# Substitutions in a minibinder against an exo-beta-D-glucosaminidase Ig-fold domain

A lone tryptophan, set in a loop, marks a phenylalanine-rich site on the target, a bacterial exo-beta-D-glucosaminidase Ig-fold domain-containing protein. All structures and outcomes described here come from computational models of the interface, not from measurement.

Target sequence: MKHSRLKSSYKMKIANGRCLVDVVLKNTSRLIAFFNQLQFLNAEMQPVRPSFYTDNFFSLMPGEVKTVTIETAERNLAGGLILRIKGWNVETVTRKLK

Starting binder sequence: SEEEELLKFKLRLDEAAKEFQKKIKKKAKKKGKKPKLVDLEDDSPDVKAAVKKVKKIFKDSGLKEGLKAIPTEEELKKQFKEMKKETIKALNQ

Predicted structure:
Amino acid sequence: MKHSRLKSSYKMKIANGRCLVDVVLKNTSRLIAFFNQLQFLNAEMQPVRPSFYTDNFFSLMPGEVKTVTIETAERNLAGGLILRIKGWNVETVTRKLK
Amino acid sequence: SEEEELLKFKLRLDEAAKEFQKKIKKKAKKKGKKPKLVDLEDDSPDVKAAVKKVKKIFKDSGLKEGLKAIPTEEELKKQFKEMKKETIKALNQ
């Protein structure tokens, strides 16, 4: 099965007890990337909660660029913060943010 | 144009996902009860309905390039079960 390829970059701001991450995704393939999920994980690979996403489970056109903002409490960064991006036809990416 | 049809297809997929999440949230709040993870069974009517809708969107699309790897029913069920799980977890966080 052919996979769509997503490039990602991010900017993190930590202030006033909050952590805000702007994630920029680009679908660099010629296929639609279906139902992409972003998720904050801790070092144990468990979901970080509460976390708030401006969008999730969305599809991306070939060449489409999309920004998603993710918010969690600053205290939830303890021990590290990981962003996982996965989708039905997308190679799963995990990146350590902190 | 071909680009316009591709965009319509993508927007219908996004709408289906958003409608599903909204329905899950509304059901949970209507009863005043917390949703339980056991409600994530394979035969959930919500998941079945969402899968059927997306299968129709793929069928109606006529797009060749984006459809060489069409998801199977089982793959779509897995996707919507995950989406339901995260929607319920988010309500309870």
């Amino acid at each position: 099965m052919k996979h769509s390829r997503l490039k990602s970059s991010y900017k993190m701001k930590i202030a006033n007890g909050r952590c805000l991450v702007d994630v920029v995704l680009k679908n660099t393939s010629r296929l639609i990337a279906f139902f992409n999920q972003l998720q904050f994980l801790n070092a144990e690979m468990q979901p970080v909660r509460p976390s708030f996403y401006t969008d999730n489970f969305f599809s991306l056109m070939p060449g489409e660029v999309k920004t998603v903002t993710i918010e969690t409490a600053e205290r939830n960064l303890a021990g590290g913060l990981i962003l996982r991006i996965k989708g039905w036809n997308v190679e799963t990416v995990t990146r350590k943010l902190k | 144009s071909e680009e316009e049809e591709l965009l319509k297809f993508k927007l219908r997929l996004d709408e289906a996902a958003k409608e599903f999440q909204k329905k899950i949230k509304k059901k949970a709040k209507k009863k005043g009860k917390k949703p339980k993870l056991v409600d994530l069974e394979d035969d959930s009517p919500d998941v079945k309905a969402a899968v059927k809708k997306v299968k129709k969107i793929f069928k109606d699309s006529g797009l060749k390039e984006g459809l060489k790897a069409i998801p199977t029913e089982e793959e779509l069920k897995k996707q919507f079960k995950e989406m339901k799980k995260e929607t319920i977890k988010a309500l309870n966080q």

The 93-residue binder meets the site mainly through helices 1 and 4. Each design alters the binder and is compared with the running best, initially the starting sequence.

## K68G/Q79L

Loop residue K68 has no steady contact, while Q79 in helix 4 lies against target W88. The pair is predicted to improve binding and becomes the running best. L79 rests on target F35, and G68 grazes target L31. Leucine probably suits this aromatic surface better than a polar amide, although neither substitution is tested alone.

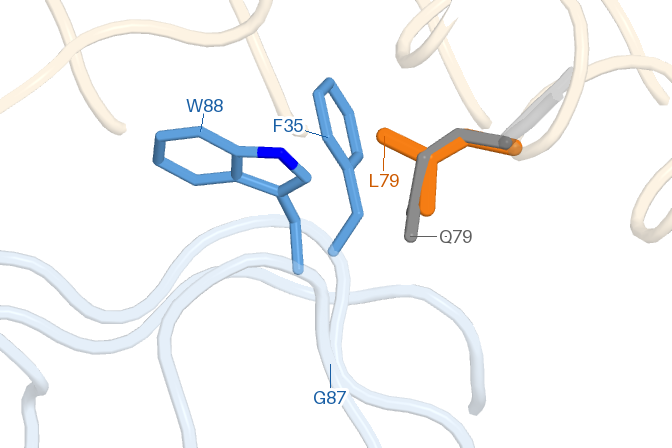
Q79L near target F35 and W88, with the old side chain gray, the new one orange and target residues blue. Only one of the repeated predictions is pictured each time, with dashes for its possible hydrogen bonds; the text follows the consensus of the predictions, so the two can differ.

## L7F/A90N

L7 in helix 1 contacts target M61, and A90 in helix 4 skims target R49. Predicted binding is essentially unchanged, so the running best stays. F7 keeps the same partner, and N90 hydrogen-bonds to the backbone of target S51. That bond may only replace one to water.

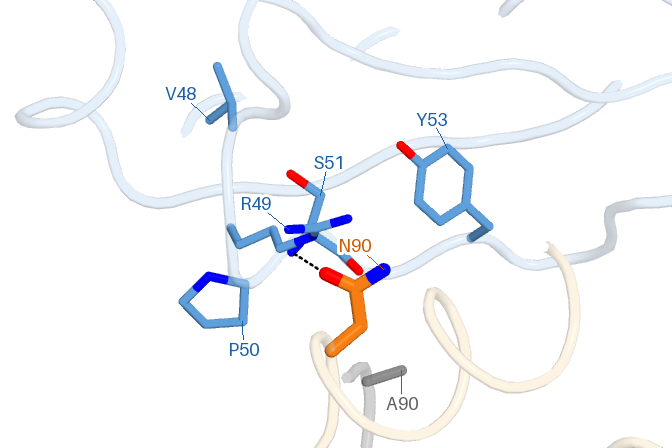
A90N beside target R49, P50 and S51.

## L79Y/E82L

In helix 4, L79 sits on target F35 and E82 brushes target Q37 and F57. The substitutions are predicted to be tolerated but are not retained. Both new side chains reach target F57, and Y79 hydrogen-bonds to its backbone. Binder A17 and V54 lose target F35, which may offset those gains.

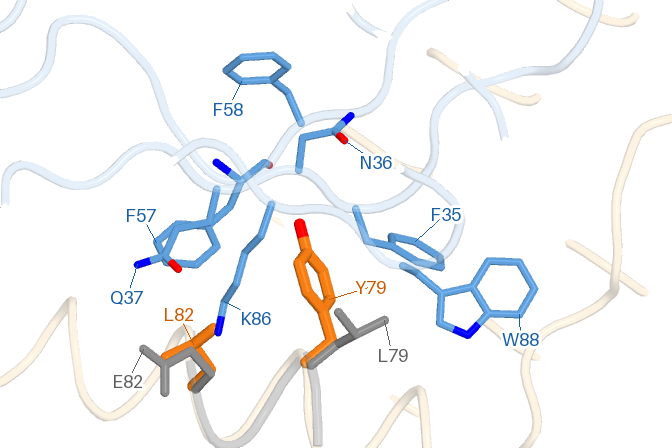
L79Y/E82L near target F35, Q37 and F57.

## L13K/Q21T/M83Y

In helix 1, L13 lies against target F34 and F35, and Q21 grazes target N56 and F57. M83 in helix 4 also contacts target F57. The combination is predicted to be severely damaging. No reliable binding arrangement emerges; a charge among phenylalanines and a bulky ring at position 83 are both plausible causes.

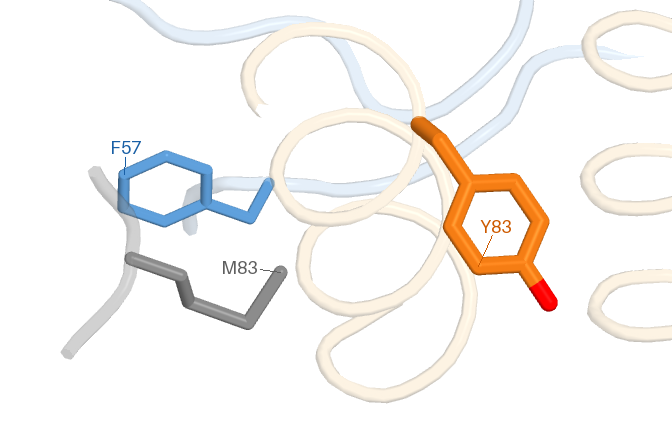
M83Y beside target F57, overlaid on the running best's binding position.

## E86Q/K89A

E86 in helix 4 hydrogen-bonds to target Q39, forms a salt bridge with target R49 and contacts target F57. Nearby K89 lies along target R49. Predicted binding hardly moves, and the running best stands. Q86 keeps target F57 and hydrogen-bonds to target Q37. The salt bridge may be dispensable here because A89 also removes a positive charge near the arginine.

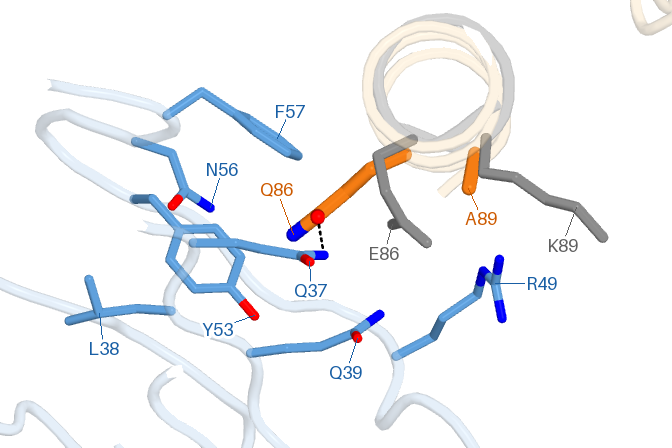
E86Q/K89A near target Q37, Q39, R49 and F57.

## L6F/F9L/F58E

In helix 1, L6 contacts target M61 and P62, and F9 covers target I32 and F34. The binder's F58, in helix 2, also meets target F34. This design is predicted to impair binding greatly. The binder shifts, F6 moves to target I32, and L9 and E58 have no steady partners. Losing hydrophobic cover around target F34 is a likely contributor.

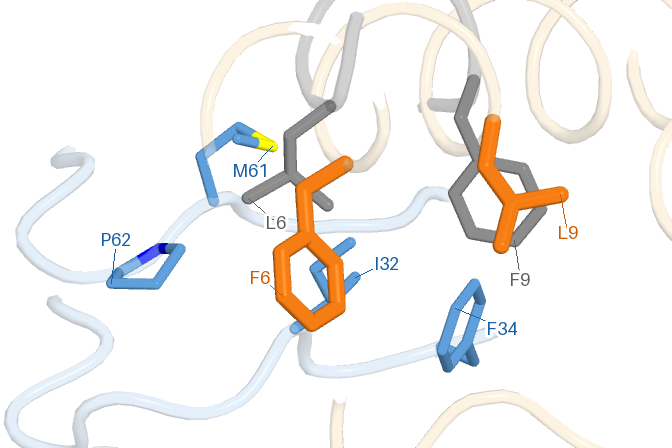
L6F/F9L near target I32, F34, M61 and P62.

## K10Q/P71F/M83Y

K10 in helix 1 forms a salt bridge with target E64 and lies across target I32, S59 and M61. Loop residue P71 contacts target W88, and M83 contacts target F57. A large loss of binding is predicted. The complex cannot be modelled reliably, so lost charge pairing cannot be distinguished from crowding by the new rings.

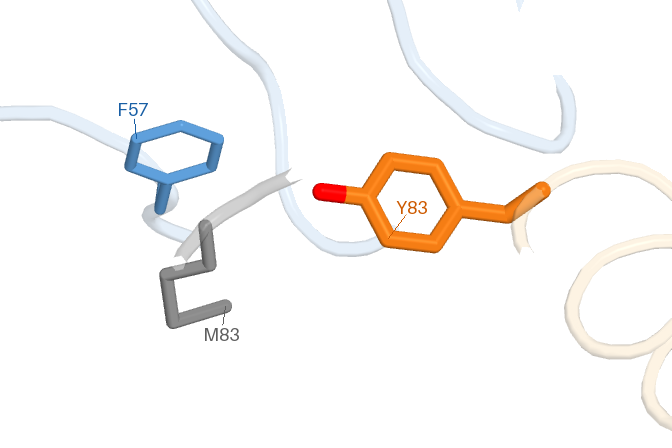
M83Y and target F57, with the variant superimposed on the running best.

## E82T/E86I

E82 skims target Q37 and F57, while E86 engages target Q39, R49 and F57. Replacing both is predicted to be highly damaging. T82 has no steady partner, and I86 keeps only target F57. Unlike E86Q/K89A, this design loses hydrogen bonding at position 86 and leaves binder K89 close to target R49, where repulsion is likely.

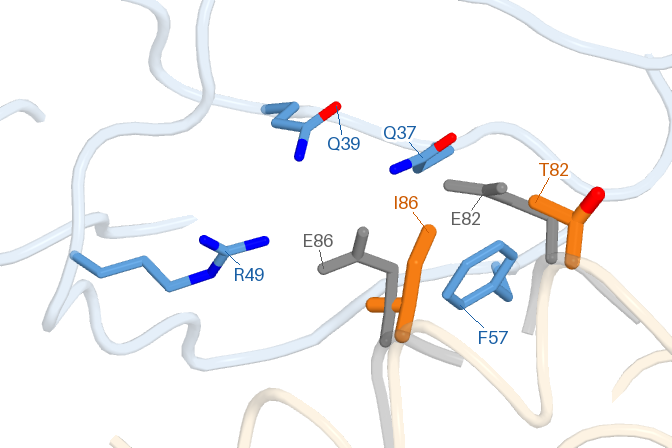
E82T/E86I near target Q37, Q39, R49 and F57.

## F9Q/E75V

F9 covers target I32 and F34, and E75 in helix 4 lies against target W88 and hydrogen-bonds to it. The pair is predicted to impair binding. Q9 only brushes target I32, while V75 keeps the tryptophan contact without the bond. Either mismatch in polarity could be responsible.

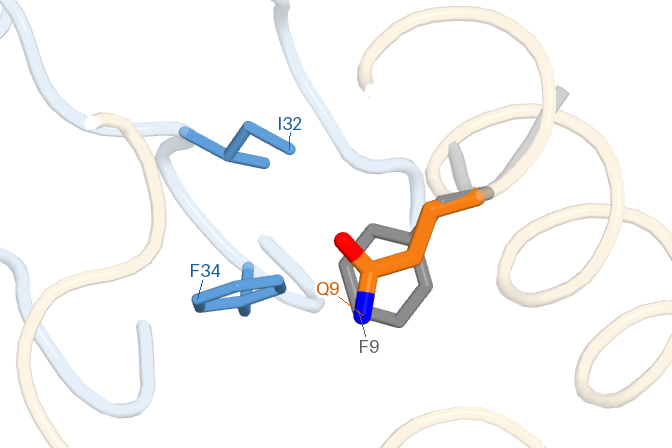
F9Q beside target I32 and F34.

## E3Q/L67Y/P71D

E3 in helix 1 grazes target M61, L67 in helix 3 contacts target F34, and P71 meets target W88. Predicted binding falls sharply. No dependable complex emerges, perhaps because tyrosine crowds the phenylalanine or aspartate brings charge to a nonpolar contact.

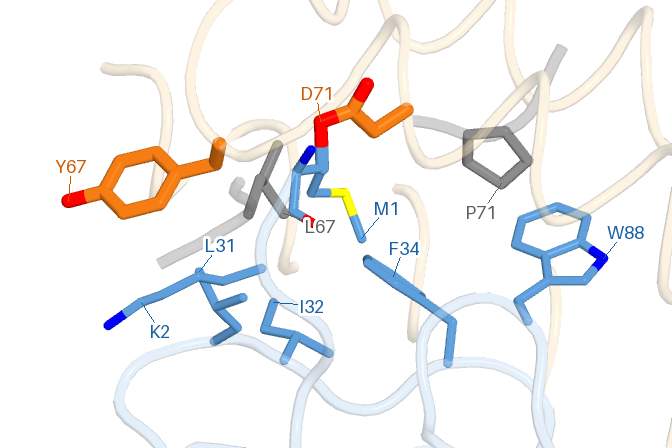
L67Y/P71D near target I32, F34 and W88.

## L6R/K10E

L6 rests on target M61 and P62, and K10 pairs with target E64. These substitutions are predicted to be damaging. R6 makes only glancing contact, and E10 places a negative charge near target E64, probably turning attraction into repulsion. Binder L7 also loses target M61.

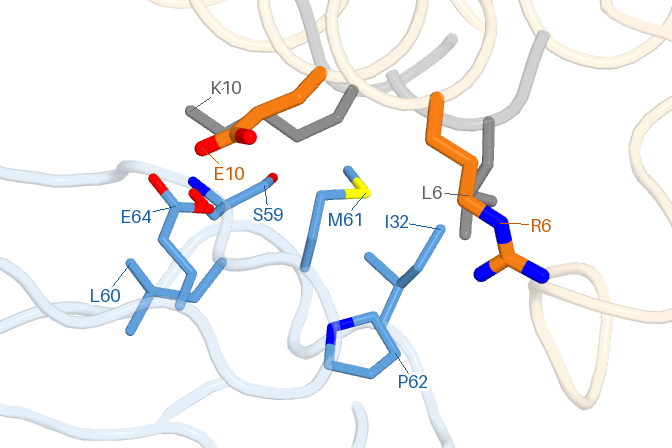
L6R/K10E near target M61, P62 and E64.

## E75S/K89P

E75 hydrogen-bonds to target W88, and K89 lies along target R49. The design is predicted to impair binding. S75 touches the tryptophan without bonding to it, P89 has no steady partner, and binder Q93 loses target P50 and S51. Because alanine is tolerated at position 89 alongside E86Q, any cost from proline more likely reflects helix distortion than the missing lysine.

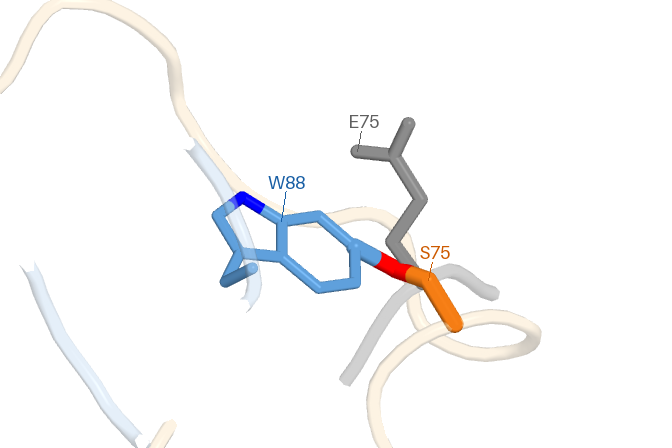
E75S beside target W88.

## M83L/Q93N

M83 contacts target F57, while the terminal Q93 meets target P50 and hydrogen-bonds to the backbone of target S51. Though conservative, the pair is predicted to be severely damaging. Both nonpolar contacts persist, but the shorter N93 lacks the bond, and binder K89 lies close to the like-charged target R49. These differences hardly explain so large a loss.

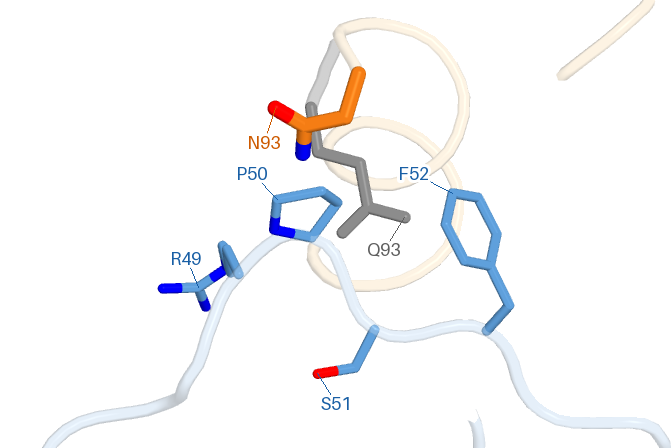
Q93N near target R49, P50 and S51.

## L6D/P71F/M83L

L6 contacts target M61 and P62, P71 contacts target W88, and M83 contacts target F57. The substitutions are predicted to impair binding heavily. No reliable arrangement is found. Aspartate seems ill suited to a methionine-proline surface, but P71F and M83L have each appeared in another damaging combination.

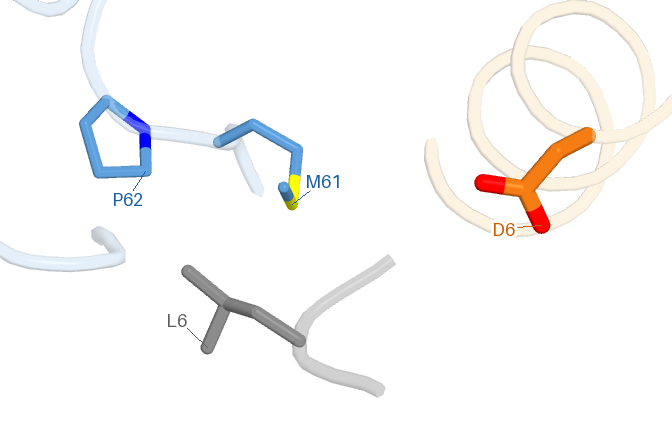
L6D near target M61 and P62, overlaid on the running best's binding position.

## F9L/A17T/G66A

F9 covers target I32 and F34, A17 in helix 1 contacts target F35, and G66 in helix 3 skims target R30 and L31. The combination is predicted to be advantageous and becomes the running best. T17 keeps target F35 and adds a hydrogen bond to the backbone of target F57, a plausible source of the gain. L9 retains target F34, and binder F58 and L76 gain target F35. A66 has no steady partner but may stabilize its helix. F9L alone therefore seems unlikely to explain the loss with L6F/F9L/F58E.

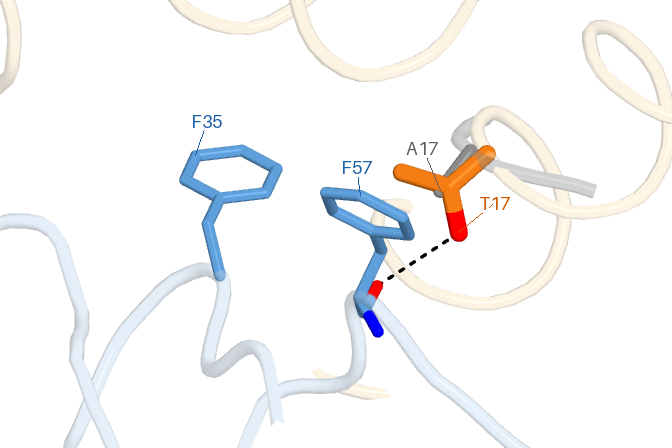
A17T beside target F35 and F57.

## L7F/F58L

L7 contacts target M61, and binder F58 now meets target F34 and F35. Both substitutions are predicted to be tolerated, leaving the running best in place. F7 keeps its partner, whereas L58 has none that is steady. Binder L9, A66 and L67 gain contact with target I32, perhaps compensating for losses at target F34 and F35.

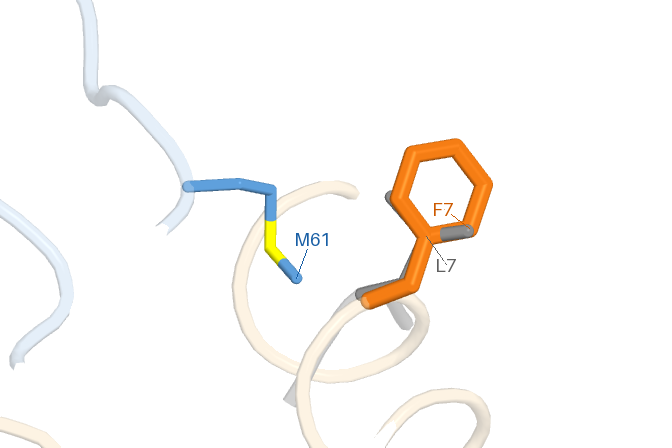
L7F beside target M61.

## L7E/E82K/M83I

L7 contacts target M61, E82 brushes target Q37, and M83 rests on target F57. The predicted effect is neutral, and the design is not carried forward. E7 and I83 keep their partners. K82 hydrogen-bonds to target Q37 but approaches the positive target R84 and K86, while binder E86 loses its bond to target Q39. These effects may roughly cancel.

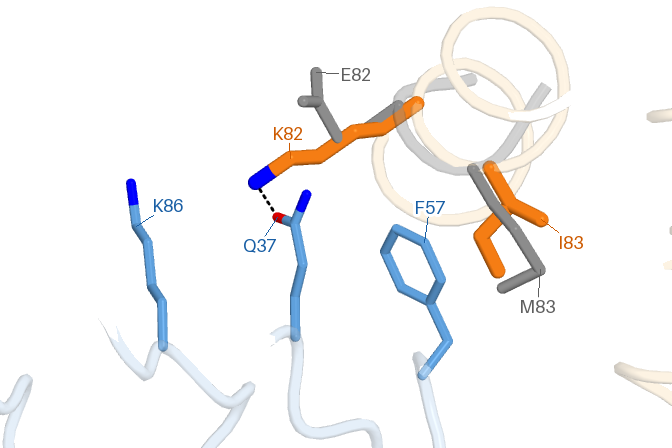
E82K/M83I near target Q37, F57 and K86.

## What the target wants from a binder

The best design overall carries F9L/A17T/G66A/K68G/Q79L. It is predicted to bind far better than the start, with a confidently modelled interface.

Final binder sequence: SEEEELLKLKLRLDEATKEFQKKIKKKAKKKGKKPKLVDLEDDSPDVKAAVKKVKKIFKDSGLKEALGAIPTEEELKKLFKEMKKETIKALNQ

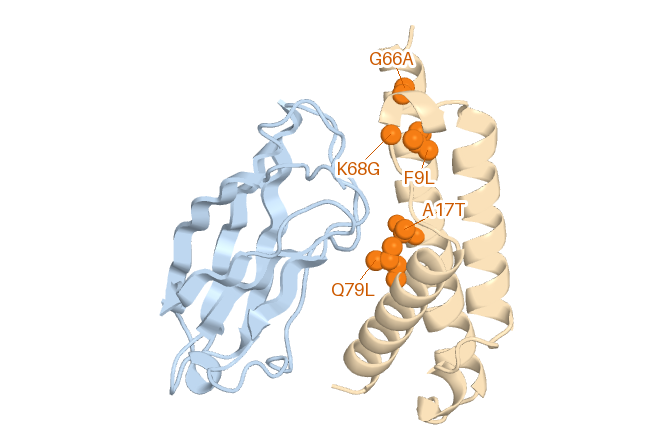
The final complex, with the target pale blue, the binder pale orange and side chains that differ from the start as orange spheres.

The predictions favor nonpolar cover over target F34 and F35, supplied by binder L9, L13, F58, L67, P71, L76 and L79. Binder T17 suits the rim, touching target F35 while bonding to the target backbone. Leucine at position 6 fits target M61 and P62, and methionine or isoleucine at position 83 fits target F57.

Around this center, the models favor binder K10 opposite target E64, E75 bonded to target W88, and Q93 reaching the target S51 backbone. Position 86 appears to need a hydrogen-bonding side chain: glutamate, or glutamine when paired with A89. Positions 7 and 82 accept varied chemistry.

The predictions argue against charged or polar replacements at positions 6, 9 and 13, glutamate at 10 or 58, replacement of P71, tyrosine or leucine at 83, proline at 89, and an uncompensated positive charge near target R49. Every design combines substitutions, so these position-level preferences remain inferences.